Fitting a nanobody to an Lrp/AsnC family regulator

An arginine puts a positive charge on one strand of the target, an Lrp/AsnC family transcriptional regulator from Pseudomonadota. Beside that strand lie a helical patch of mostly nonpolar side chains and a loop bearing an aspartate. All structures and binding effects here are computed, not measured, and may be mistaken.

The target sequence: MDRKILQCLQHNARLSNADLAREVGLSPSACSRRVRDLEETGVIQRYAMLVDPVAAGMPVSVFINVALDKQVEQDLEAFETAIRALPEVMECYLMTGDSDYLLRVVASDVSAFKQFLMDQLTRIPGVANIRSSFALNQVKYLTALPLPE

The starting nanobody: QVQLQESGGGLVQPGGSLRLSCAASGFTFEIYSMGWFRQAPGKEREFVAASASFIDSTNYADSVKGRFTISTDNAKNTVYLQMNSLNSGDTAVYYCAASSEILVRGRRLETYDYWGQGTQVTVSS

Co-folded model of the target and the binder:
């Protein structure tokens, strides 16, 4: 694994090949080949930039615990398909122990969040109970994985 | 502590009407889900009606649909059950229930955390 390449790119994906090669101690051609291999094998999944949600007009972030009807195991696929279609849902995890999901939803304000619950989330077949917790402050949000030495 | 107290039960003739009230204290009423259940002698407690005010959702048992109406007064922290066109099958002890979750349908007893003491409704000629 090209640990040093990943460290640099995780902190600044806009590095030129020349600057990256210099940082990791490789020739430009060797660096380019290693990056391409990481991309082709899927170790580098994609490149993205982060947007300040307040500046983008989406300051409300809510964590939602969703319980499904226990009698409907096939509802997992229907629920997950519906969730993938909802741009307000930033994250969705199947939680251990039960078929319950944890979601993070963003919205422009509380009224928009209420509307999302009424029109979208509670209308998904199989949704039985929800419990919402508003995120008051984002204390930490790290995207760079701590790579093993 | 969360407390629920039902009132408004009594004796009524077939075809008559009653309005049950459930006064709630110890929680923020409008974000809780509220329900009415009933238990006839010798039978299991059964679902009657439910309300999740935050999402403007109501749900009714088929046996009472069109005859019963659940409603709330957030200023008084009170949920009501208006019961019209009563028949002998409606005779039971009626219980108010509350949950801190948003219950989409609210039909299952185990999803409610808090229960009132019950009020008797008797329909007889």
């Amino acid at each position: 694994m090209d640990r040093k390449i990943l460290q640099c790119l995780q902190h600044n994906a806009r590095l030129s090949n020349a600057d990256l090669a210099r940082e990791v101690g490789l020739s430009p051609s060797a660096c380019s080949r290693r990056v391409r291999d990481l991309e082709e094998t899927g170790v580098i999944q994609r490149y993205a930039m982060l947007v300040d949600p307040v500046a983008a007009g989406m300051p409300v972030s809510v964590f939602i615990n969703v319980a499904l009807d226990k009698q409907v195991e096939q509802d997992l696929e229907a629920f997950e398909t519906a969730i993938r279609a909802l741009p307000e849902v930033m994250e969705c995890y199947l939680m251990t122990g039960d078929s319950d999901y944890l979601l993070r939803v963003v919205a422009s304000d509380v009224s928009a969040f209420k509307q999302f619950l009424m029109d979208q989330l509670t209308r998904i077949p199989g949704v039985a109970n929800i419990r919402s917790s508003f995120a008051l402050n984002q204390v930490k949000y790290l995207t760079a994985l701590p790579l093993p030495e | 502590q969360v407390q629920l107290q039902e009132s408004g039960g009594g004796l009524v003739q077939p075809g008559g009407s009653l309005r049950l009230s459930c006064a709630a204290s110890g929680f923020t009423f409008e974000i809780y889900s509220m329900g009415w259940f009933r238990q006839a002698p010798g039978k299991e407690r059964e679902f009657v009606a439910a309300s999740a005010s935050f999402i403007d959702s109501t749900n009714y048992a088929d046996s009472v649909k069109g005859r019963f109406t659940i409603s709330t007064d957030n200023a008084k922290n009170t949920v009501y059950l208006q019961m019209n066109s009563l028949n002998s099958g409606d005779t039971a002890v009626y219980y108010c229930a509350a949950s801190s979750e948003i219950l989409v349908r609210g039909r299952r007893l185990e999803t409610y955390d808090y229960w009132g003491q019950g009020t008797q409704v008797t329909v007889s000629s």

Numbering runs sequentially along each chain, without an antibody scheme. At the start, the binder's CDR2 loop rests Phe54, Ile55 and Asp56 on the target's helical patch, which comprises Lys114, Leu117, Met118 and Thr122. In CDR3, Ile102 and Val104 make backbone hydrogen bonds with target Ile130 and Ala128, while Glu101 and Arg105 form salt bridges with target Arg131 and Asp69, respectively. Each variant adds mutations to the baseline, the best design so far.

What happens when E101D+L103V shortens two CDR3 side chains?

Result: Computed binding goes up, and this variant becomes the baseline. Asp101 keeps glutamate's hydrogen bond to target Asn129 and salt bridge with Arg131, while Val103 only grazes the strand. The binder's Gly106 gains a backbone hydrogen bond with target Ala128, and its Asp113 pairs with Arg131. The shorter side chains may let the loop settle closer, though their effects cannot be separated.

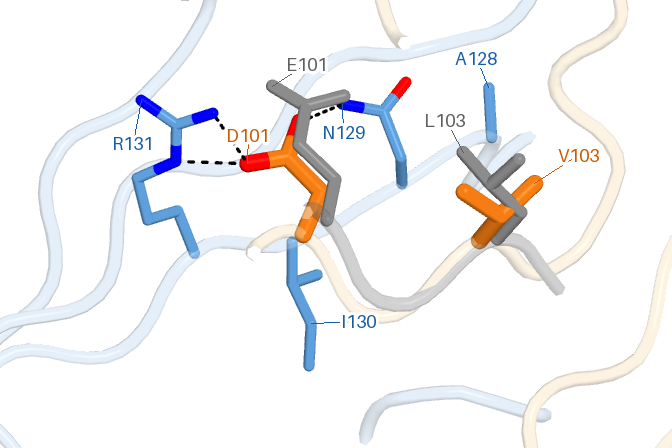
E101D+L103V beside target Ala128, Asn129, Ile130 and Arg131, with old side chains gray, new ones orange and target residues blue. Each close-up shows one of several predicted models, with close polar atoms joined by dashes; the text follows the consensus of the predictions, so the two can differ.

How does CDR3 respond to the aromatic ring and negative charge of G106Y+T111E?

Result: Computed binding goes down sharply, so the baseline stands. Before the change, Gly106 bonds to the backbone of target Ala128 and Thr111 lies against Asn129. Afterward, the complex cannot be modelled reliably. Tyrosine may forbid a backbone shape that glycine allows, or glutamate may be unwelcome near target Asp69.

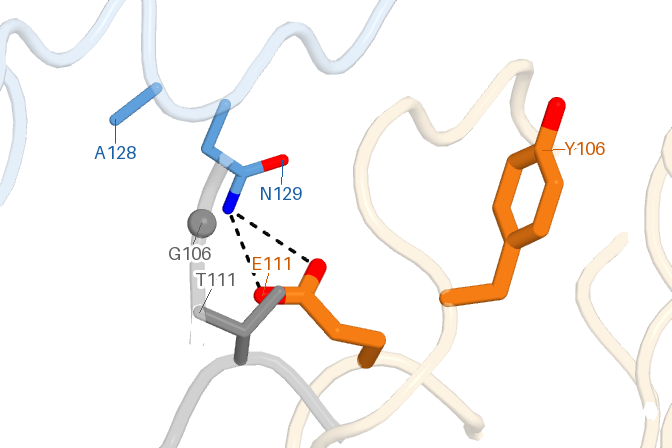
G106Y+T111E with target Ala128 and Asn129.

What about D56S+D101R+G106A+D113E, spread over CDR2 and CDR3?

Result: This set is dropped, since computed binding goes far down. No dependable binding position emerges. Charge reversal is a plausible cause, because the binder's Asp101 pairs with target Arg131 and an arginine would repel it. However, Gly106 and Asp113 also hold the strand in the baseline, so the blame may be shared.

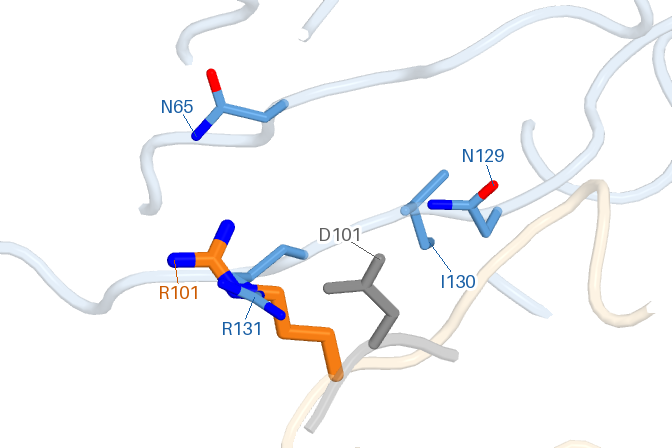
D101R laid onto the earlier design's pose, near target Asn65, Asn129, Ile130 and Arg131.

Does the long, positive side chain of T111R suit CDR3?

Result: Up goes computed binding, and T111R is carried forward. Like threonine, Arg111 lies against target Asn129, although it brings a like charge near Arg131. The binder's Arg105 gains packing on target Val127 and Ala128, while Ser100 loses its hydrogen bond to Arg131 and Ile102 its packing on Ile130. This mixed exchange does not clearly explain the gain.

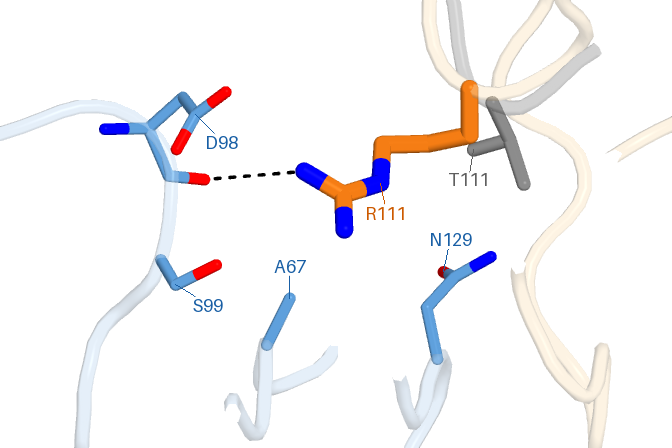
T111R among target Ala67, Asp98, Ser99 and Asn129.

What follows when Y32E+D113A adds an acid to CDR1 and removes one from CDR3?

Result: Computed binding goes up, making this the new baseline. Binder position 32 has no stable target contact either way, and Ala113 gives up the salt bridge with target Arg131. Yet Ser100 and Ile102 recover their lost contacts, while Arg105 loses its new packing. With Asp101 already serving Arg131, a second acidic partner appears dispensable.

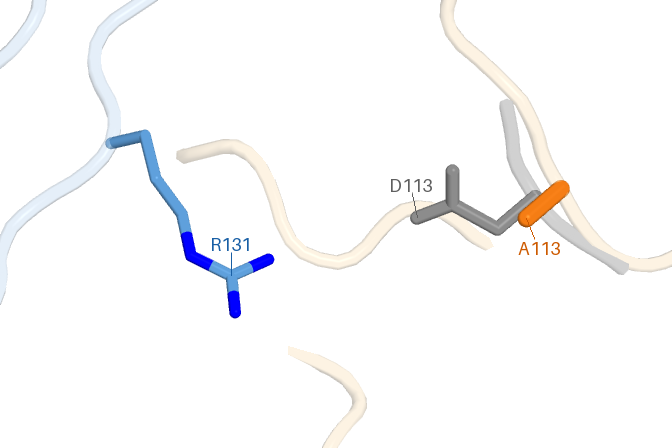
D113A near target Arg131.

How does the binder fare with M34S+F54M, in CDR1 and CDR2?

Result: Computed binding holds about level, and the baseline is retained. Binder position 34 stays off the target. Phe54 spreads across target Val110, Phe113, Lys114 and Leu117, whereas Met54 reaches only Leu117. CDR3 also adjusts, losing backbone bonds from Arg105 and Gly106 to target Ala128 but gaining a salt bridge from Arg108 to Asp69. These losses and gains may cancel.

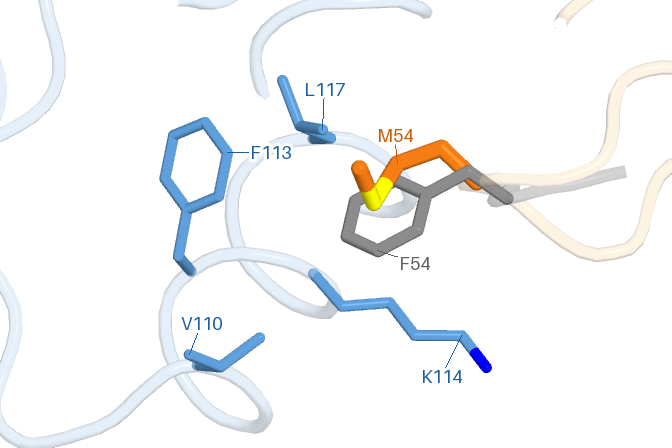
F54M beside target Val110, Phe113, Lys114 and Leu117.

What comes of F54I+I55L+S100A+V103I, which puts aliphatic side chains at every changed position?

Result: The mutations are set aside as computed binding goes down. Ile54 keeps only target Lys114 from the ring's broad footprint, and Leu55 trades Leu117 and Met118 for Thr122. Ala100 cannot make serine's hydrogen bond to target Arg131, Ile103 remains peripheral, and the binder's Asp56 loses a salt bridge with Lys114. Thinner coverage of the helical patch probably contributes.

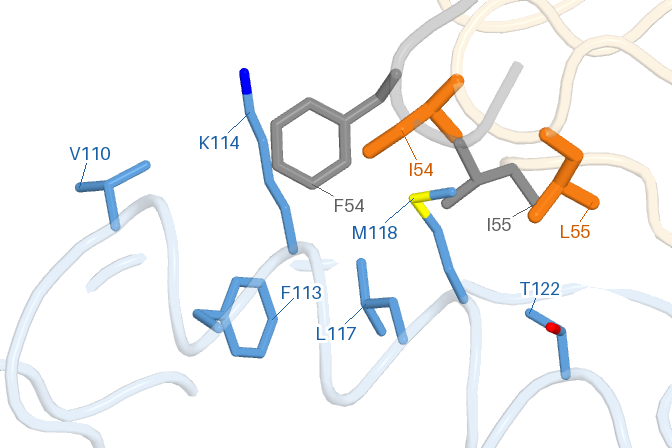
F54I+I55L facing target Val110, Phe113, Lys114, Leu117, Met118 and Thr122.

Does it matter if F29P places a proline in CDR1?

Result: There is little change in computed binding, so Phe29 stays. Neither side chain makes lasting contact with the target, and the only interface difference is that the binder's Arg111 sits near the like charge of target Arg131. Proline restricts the backbone, but this loop seems to tolerate it.

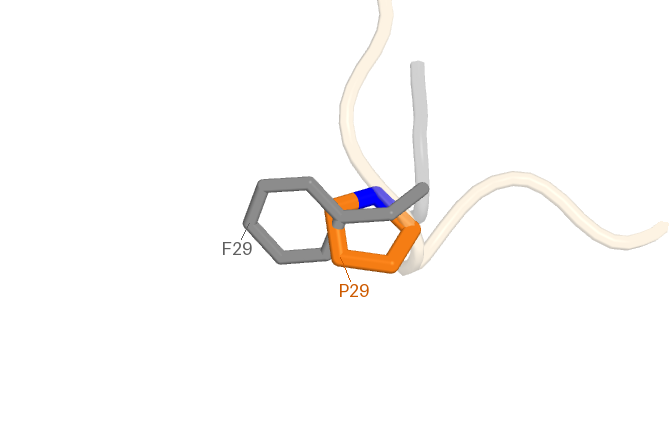
F29P, with no target residue close enough to be drawn.

What does F54M do by itself in CDR2?

Result: Alone, it sends computed binding down and is not adopted. Met54 touches only target Lys114, surrendering the ring's contacts with Val110, Phe113 and Leu117. The binder's Ile55 slides from Leu117 toward Thr122, and Asp56 loses its bridge to Lys114. A flexible chain apparently covers this patch less well in this background. Since M34S+F54M is neutral, Ser34 may compensate indirectly.

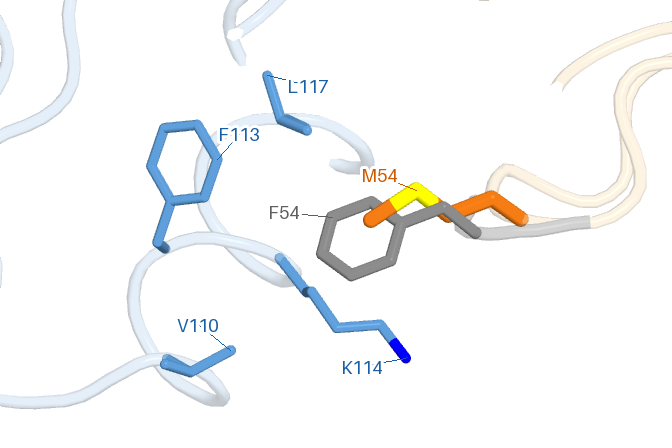
F54M as a single mutation, with target Val110, Phe113, Lys114 and Leu117.

And if the CDR1 and CDR2 pair is joined by CDR3 changes, in M34S+F54M+S100R+R107D?

Result: Computed binding goes up, and all four mutations enter the baseline. Met54 now rests on both target Lys114 and Leu117, and Ile55 adds Thr122. Arg100 replaces serine's hydrogen bond with packing against target Arg131, despite their like charges, while Ser34 and Asp107 make no persistent contact. Arg105 and Gly106 lose their backbone bonds to target Ala128, but Arg111 packs there, and in this design both Arg108 and Arg111 pair with target Asp69. Comparison with M34S+F54M points to S100R, R107D or both as the source of the gain.

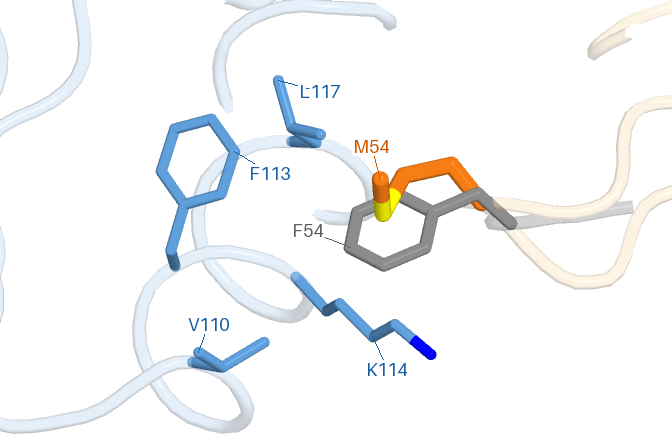
F54M within the combined variant, against target Val110, Phe113, Lys114 and Leu117.

What happens when M54F+S99L restores the CDR2 ring and enlarges a CDR3 residue?

Result: Computed binding goes down steeply, leaving the baseline in place. Phe54 regains its broad footprint, and Leu99, like serine, merely brushes target Asn129. However, Asp101 loses its hydrogen bond to Asn129, Val104 leaves target Ile130, and Ile55 leaves Thr122. Since earlier baselines accommodate Phe54, the bulk of Leu99 may be disturbing CDR3, though it is not tested alone.

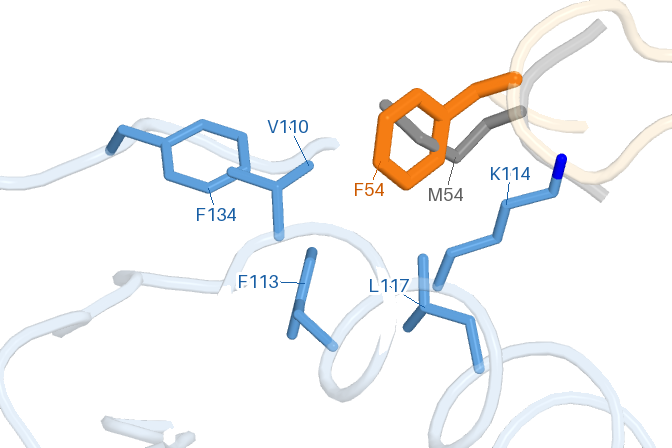
M54F near target Val110, Phe113, Lys114, Leu117 and Phe134.

How does R111K, exchanging one positive CDR3 side chain for another, turn out?

Result: The exchange takes computed binding far down, and arginine is kept. Arg111 bridges to target Asp69, packs along Ala128 and Asn129, and makes a hydrogen bond to Asn129 involving the backbone. Lys111 hardly reaches Asn129, and a new bridge from the binder's Arg105 to Asp69 does not make up for it. Arginine's flat, branched tip seems to offer a fit that charge alone cannot.

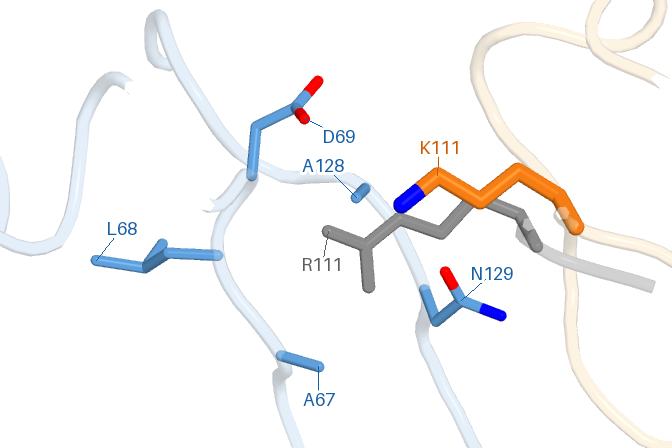
R111K with target Ala67, Leu68, Asp69, Ala128 and Asn129.

What is the effect of I55L+S99R+D101G+R111S across CDR2 and CDR3?

Result: A large drop in computed binding rules this variant out. Gly101 has no side chain to engage target Asn129 and Arg131, Ser111 lets go of the target, and Leu55 loses Thr122. The binder's Ile102 and Val104 also stop packing on Ile130. New contacts from Arg99 and Arg100 to target Asn129 appear to be poor compensation for losing salt bridges on both sides of the strand.

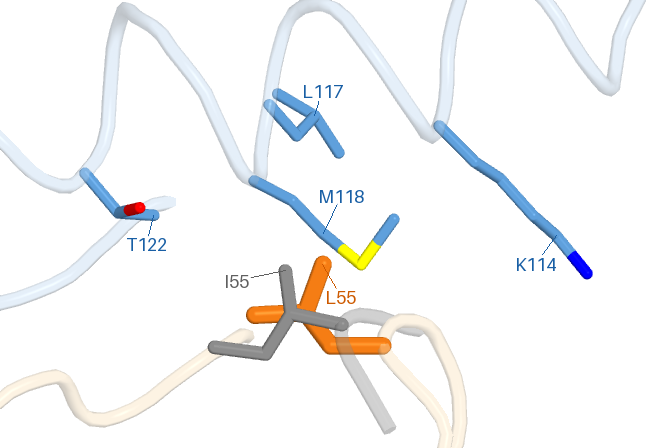
I55L beside target Lys114, Leu117, Met118 and Thr122.

Where does D101E+V104Y, enlarging two CDR3 side chains, lead?

Result: Computed binding goes down heavily, and the baseline is unchanged. The model finds no trustworthy placement for the binder. Glu101 reaches target Asn129 and Arg131 in the starting design, so tyrosine is the likelier culprit. Val104 nestles among target Thr122, Val127, Ala128 and Ile130, where an aromatic ring probably lacks room.

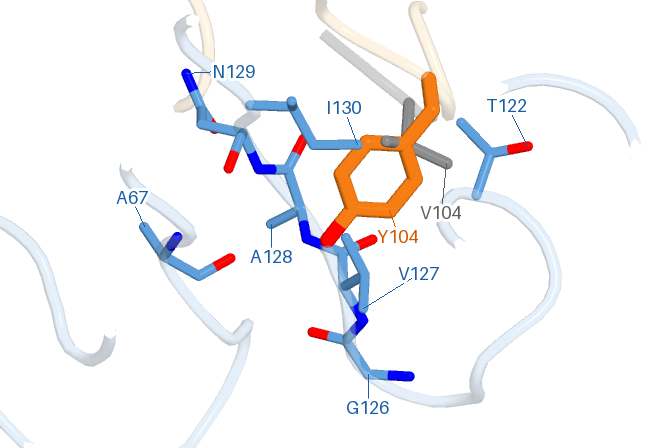
V104Y laid onto the earlier design's pose, among target Thr122, Val127, Ala128 and Ile130.

What does an aromatic side chain bring to CDR3 in R111F?

Result: With phenylalanine, computed binding goes down by a wide margin, so Arg111 remains. The ring still packs on target Ala128 and Asn129, but the salt bridge with Asp69 and the hydrogen bond to Asn129 vanish, and the binder shifts. Taken with the lysine variant, this suggests that the position benefits from packing and polar bonding together.

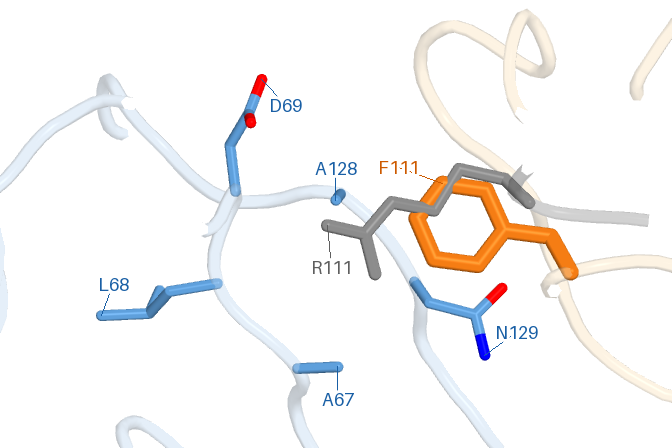
R111F beside target Ala67, Leu68, Asp69, Ala128 and Asn129.

How does CDR3 take D101Y+I102V+V104L+R108H?

Result: Computed binding goes down a long way, and nothing is carried forward. The modelled arrangement is too uncertain to read new contacts from. The mutations remove the acid facing target Arg131, replace an arginine paired with Asp69, and reshape both side chains lying on Ile130. Any of these could contribute.

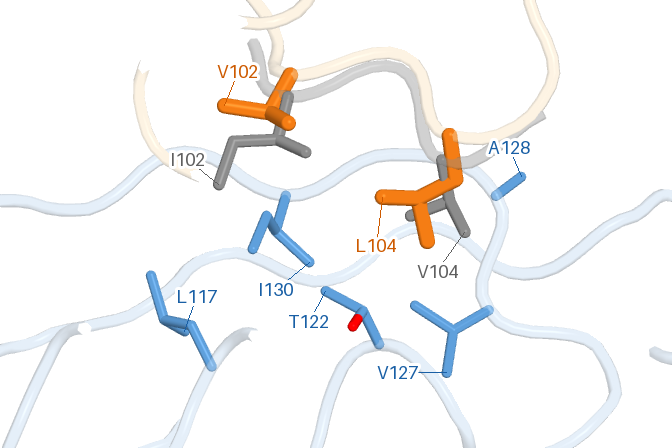
I102V+V104L near target Leu117, Thr122, Val127, Ala128 and Ile130.

What about I55L+R100M+I102L+R108S, which swaps two isoleucines for leucine and removes two arginines?

Result: Computed binding is essentially unmoved, and the baseline stays. Leu102 preserves both the backbone bond and the packing with target Ile130, while Leu55 holds Leu117 and Met118 but loses Thr122. Met100 only skims target Arg131, and Ser108 gives up the bridge to Asp69. Those arginines seem less essential than the binder's Arg111, although relief of repulsion at position 100 could mask a loss.

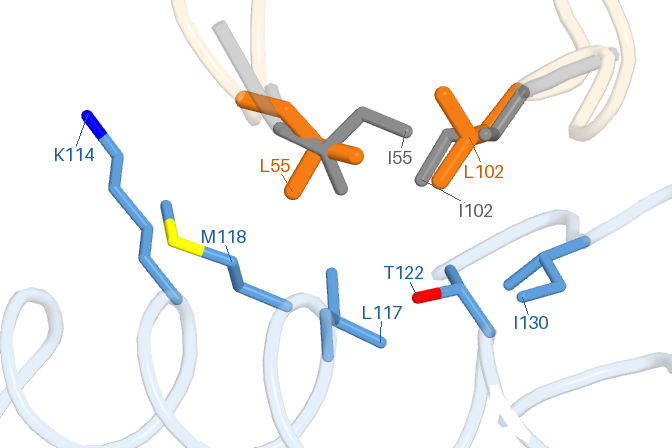
I55L+I102L with target Lys114, Leu117, Met118, Thr122 and Ile130.

What difference does one extra carbon make in the CDR3 mutation V104I?

Result: Computed binding goes down, and valine is kept. Ile104 retains the backbone bond to target Ala128 and packs on Thr122, Val127 and Ala128, but loses Ile130. The binder's Arg111 also stops packing on target Asn129. Even this small addition seems to spoil a close fit, consistent with the poor showing of the variants carrying leucine or tyrosine here.

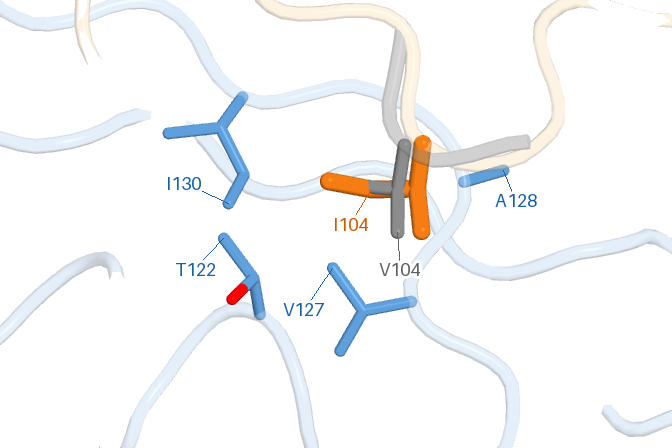
V104I among target Thr122, Val127, Ala128 and Ile130.

The best design overall carries Y32E+M34S+F54M+S100R+E101D+L103V+R107D+T111R+D113A. Its computed binding is far above that of the start, and its interface is predicted with confidence.

Its sequence: QVQLQESGGGLVQPGGSLRLSCAASGFTFEIESSGWFRQAPGKEREFVAASASMIDSTNYADSVKGRFTISTDNAKNTVYLQMNSLNSGDTAVYYCAASRDIVVRGDRLERYAYWGQGTQVTVSS

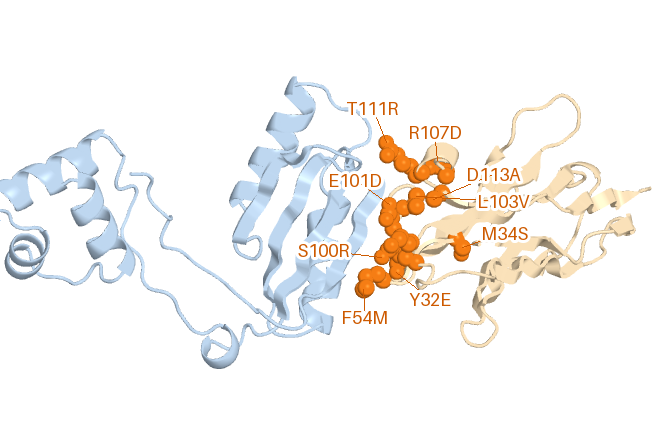
The whole final complex, with the target pale blue, the binder pale orange and side chains that differ from the start as orange spheres.

Against this target, the predictions favor a CDR3 that lies along the strand, with backbone bonds from binder positions 102 and 104 to target Ile130 and Ala128. Position 102 suits isoleucine and appears to accept leucine, while 104 does best with compact valine. Position 101 favors an acid, aspartate in the best design, to engage target Asn129 and Arg131. Position 111 favors arginine, which lies along the strand and pairs with target Asp69, with Arg108 in a seemingly optional supporting role.

On the helical patch, the predictions favor nonpolar side chains at binder positions 54 and 55, covering target Lys114, Leu117, Met118 and Thr122. Isoleucine serves at 55, and the choice between phenylalanine and methionine at 54 depends on the accompanying mutations. They disfavor lysine or phenylalanine at 111 and anything larger than valine among the residues tried at 104. On the weaker evidence of combined mutations, they also advise against removing the acid at 101, adding bulk at 99 or replacing Gly106.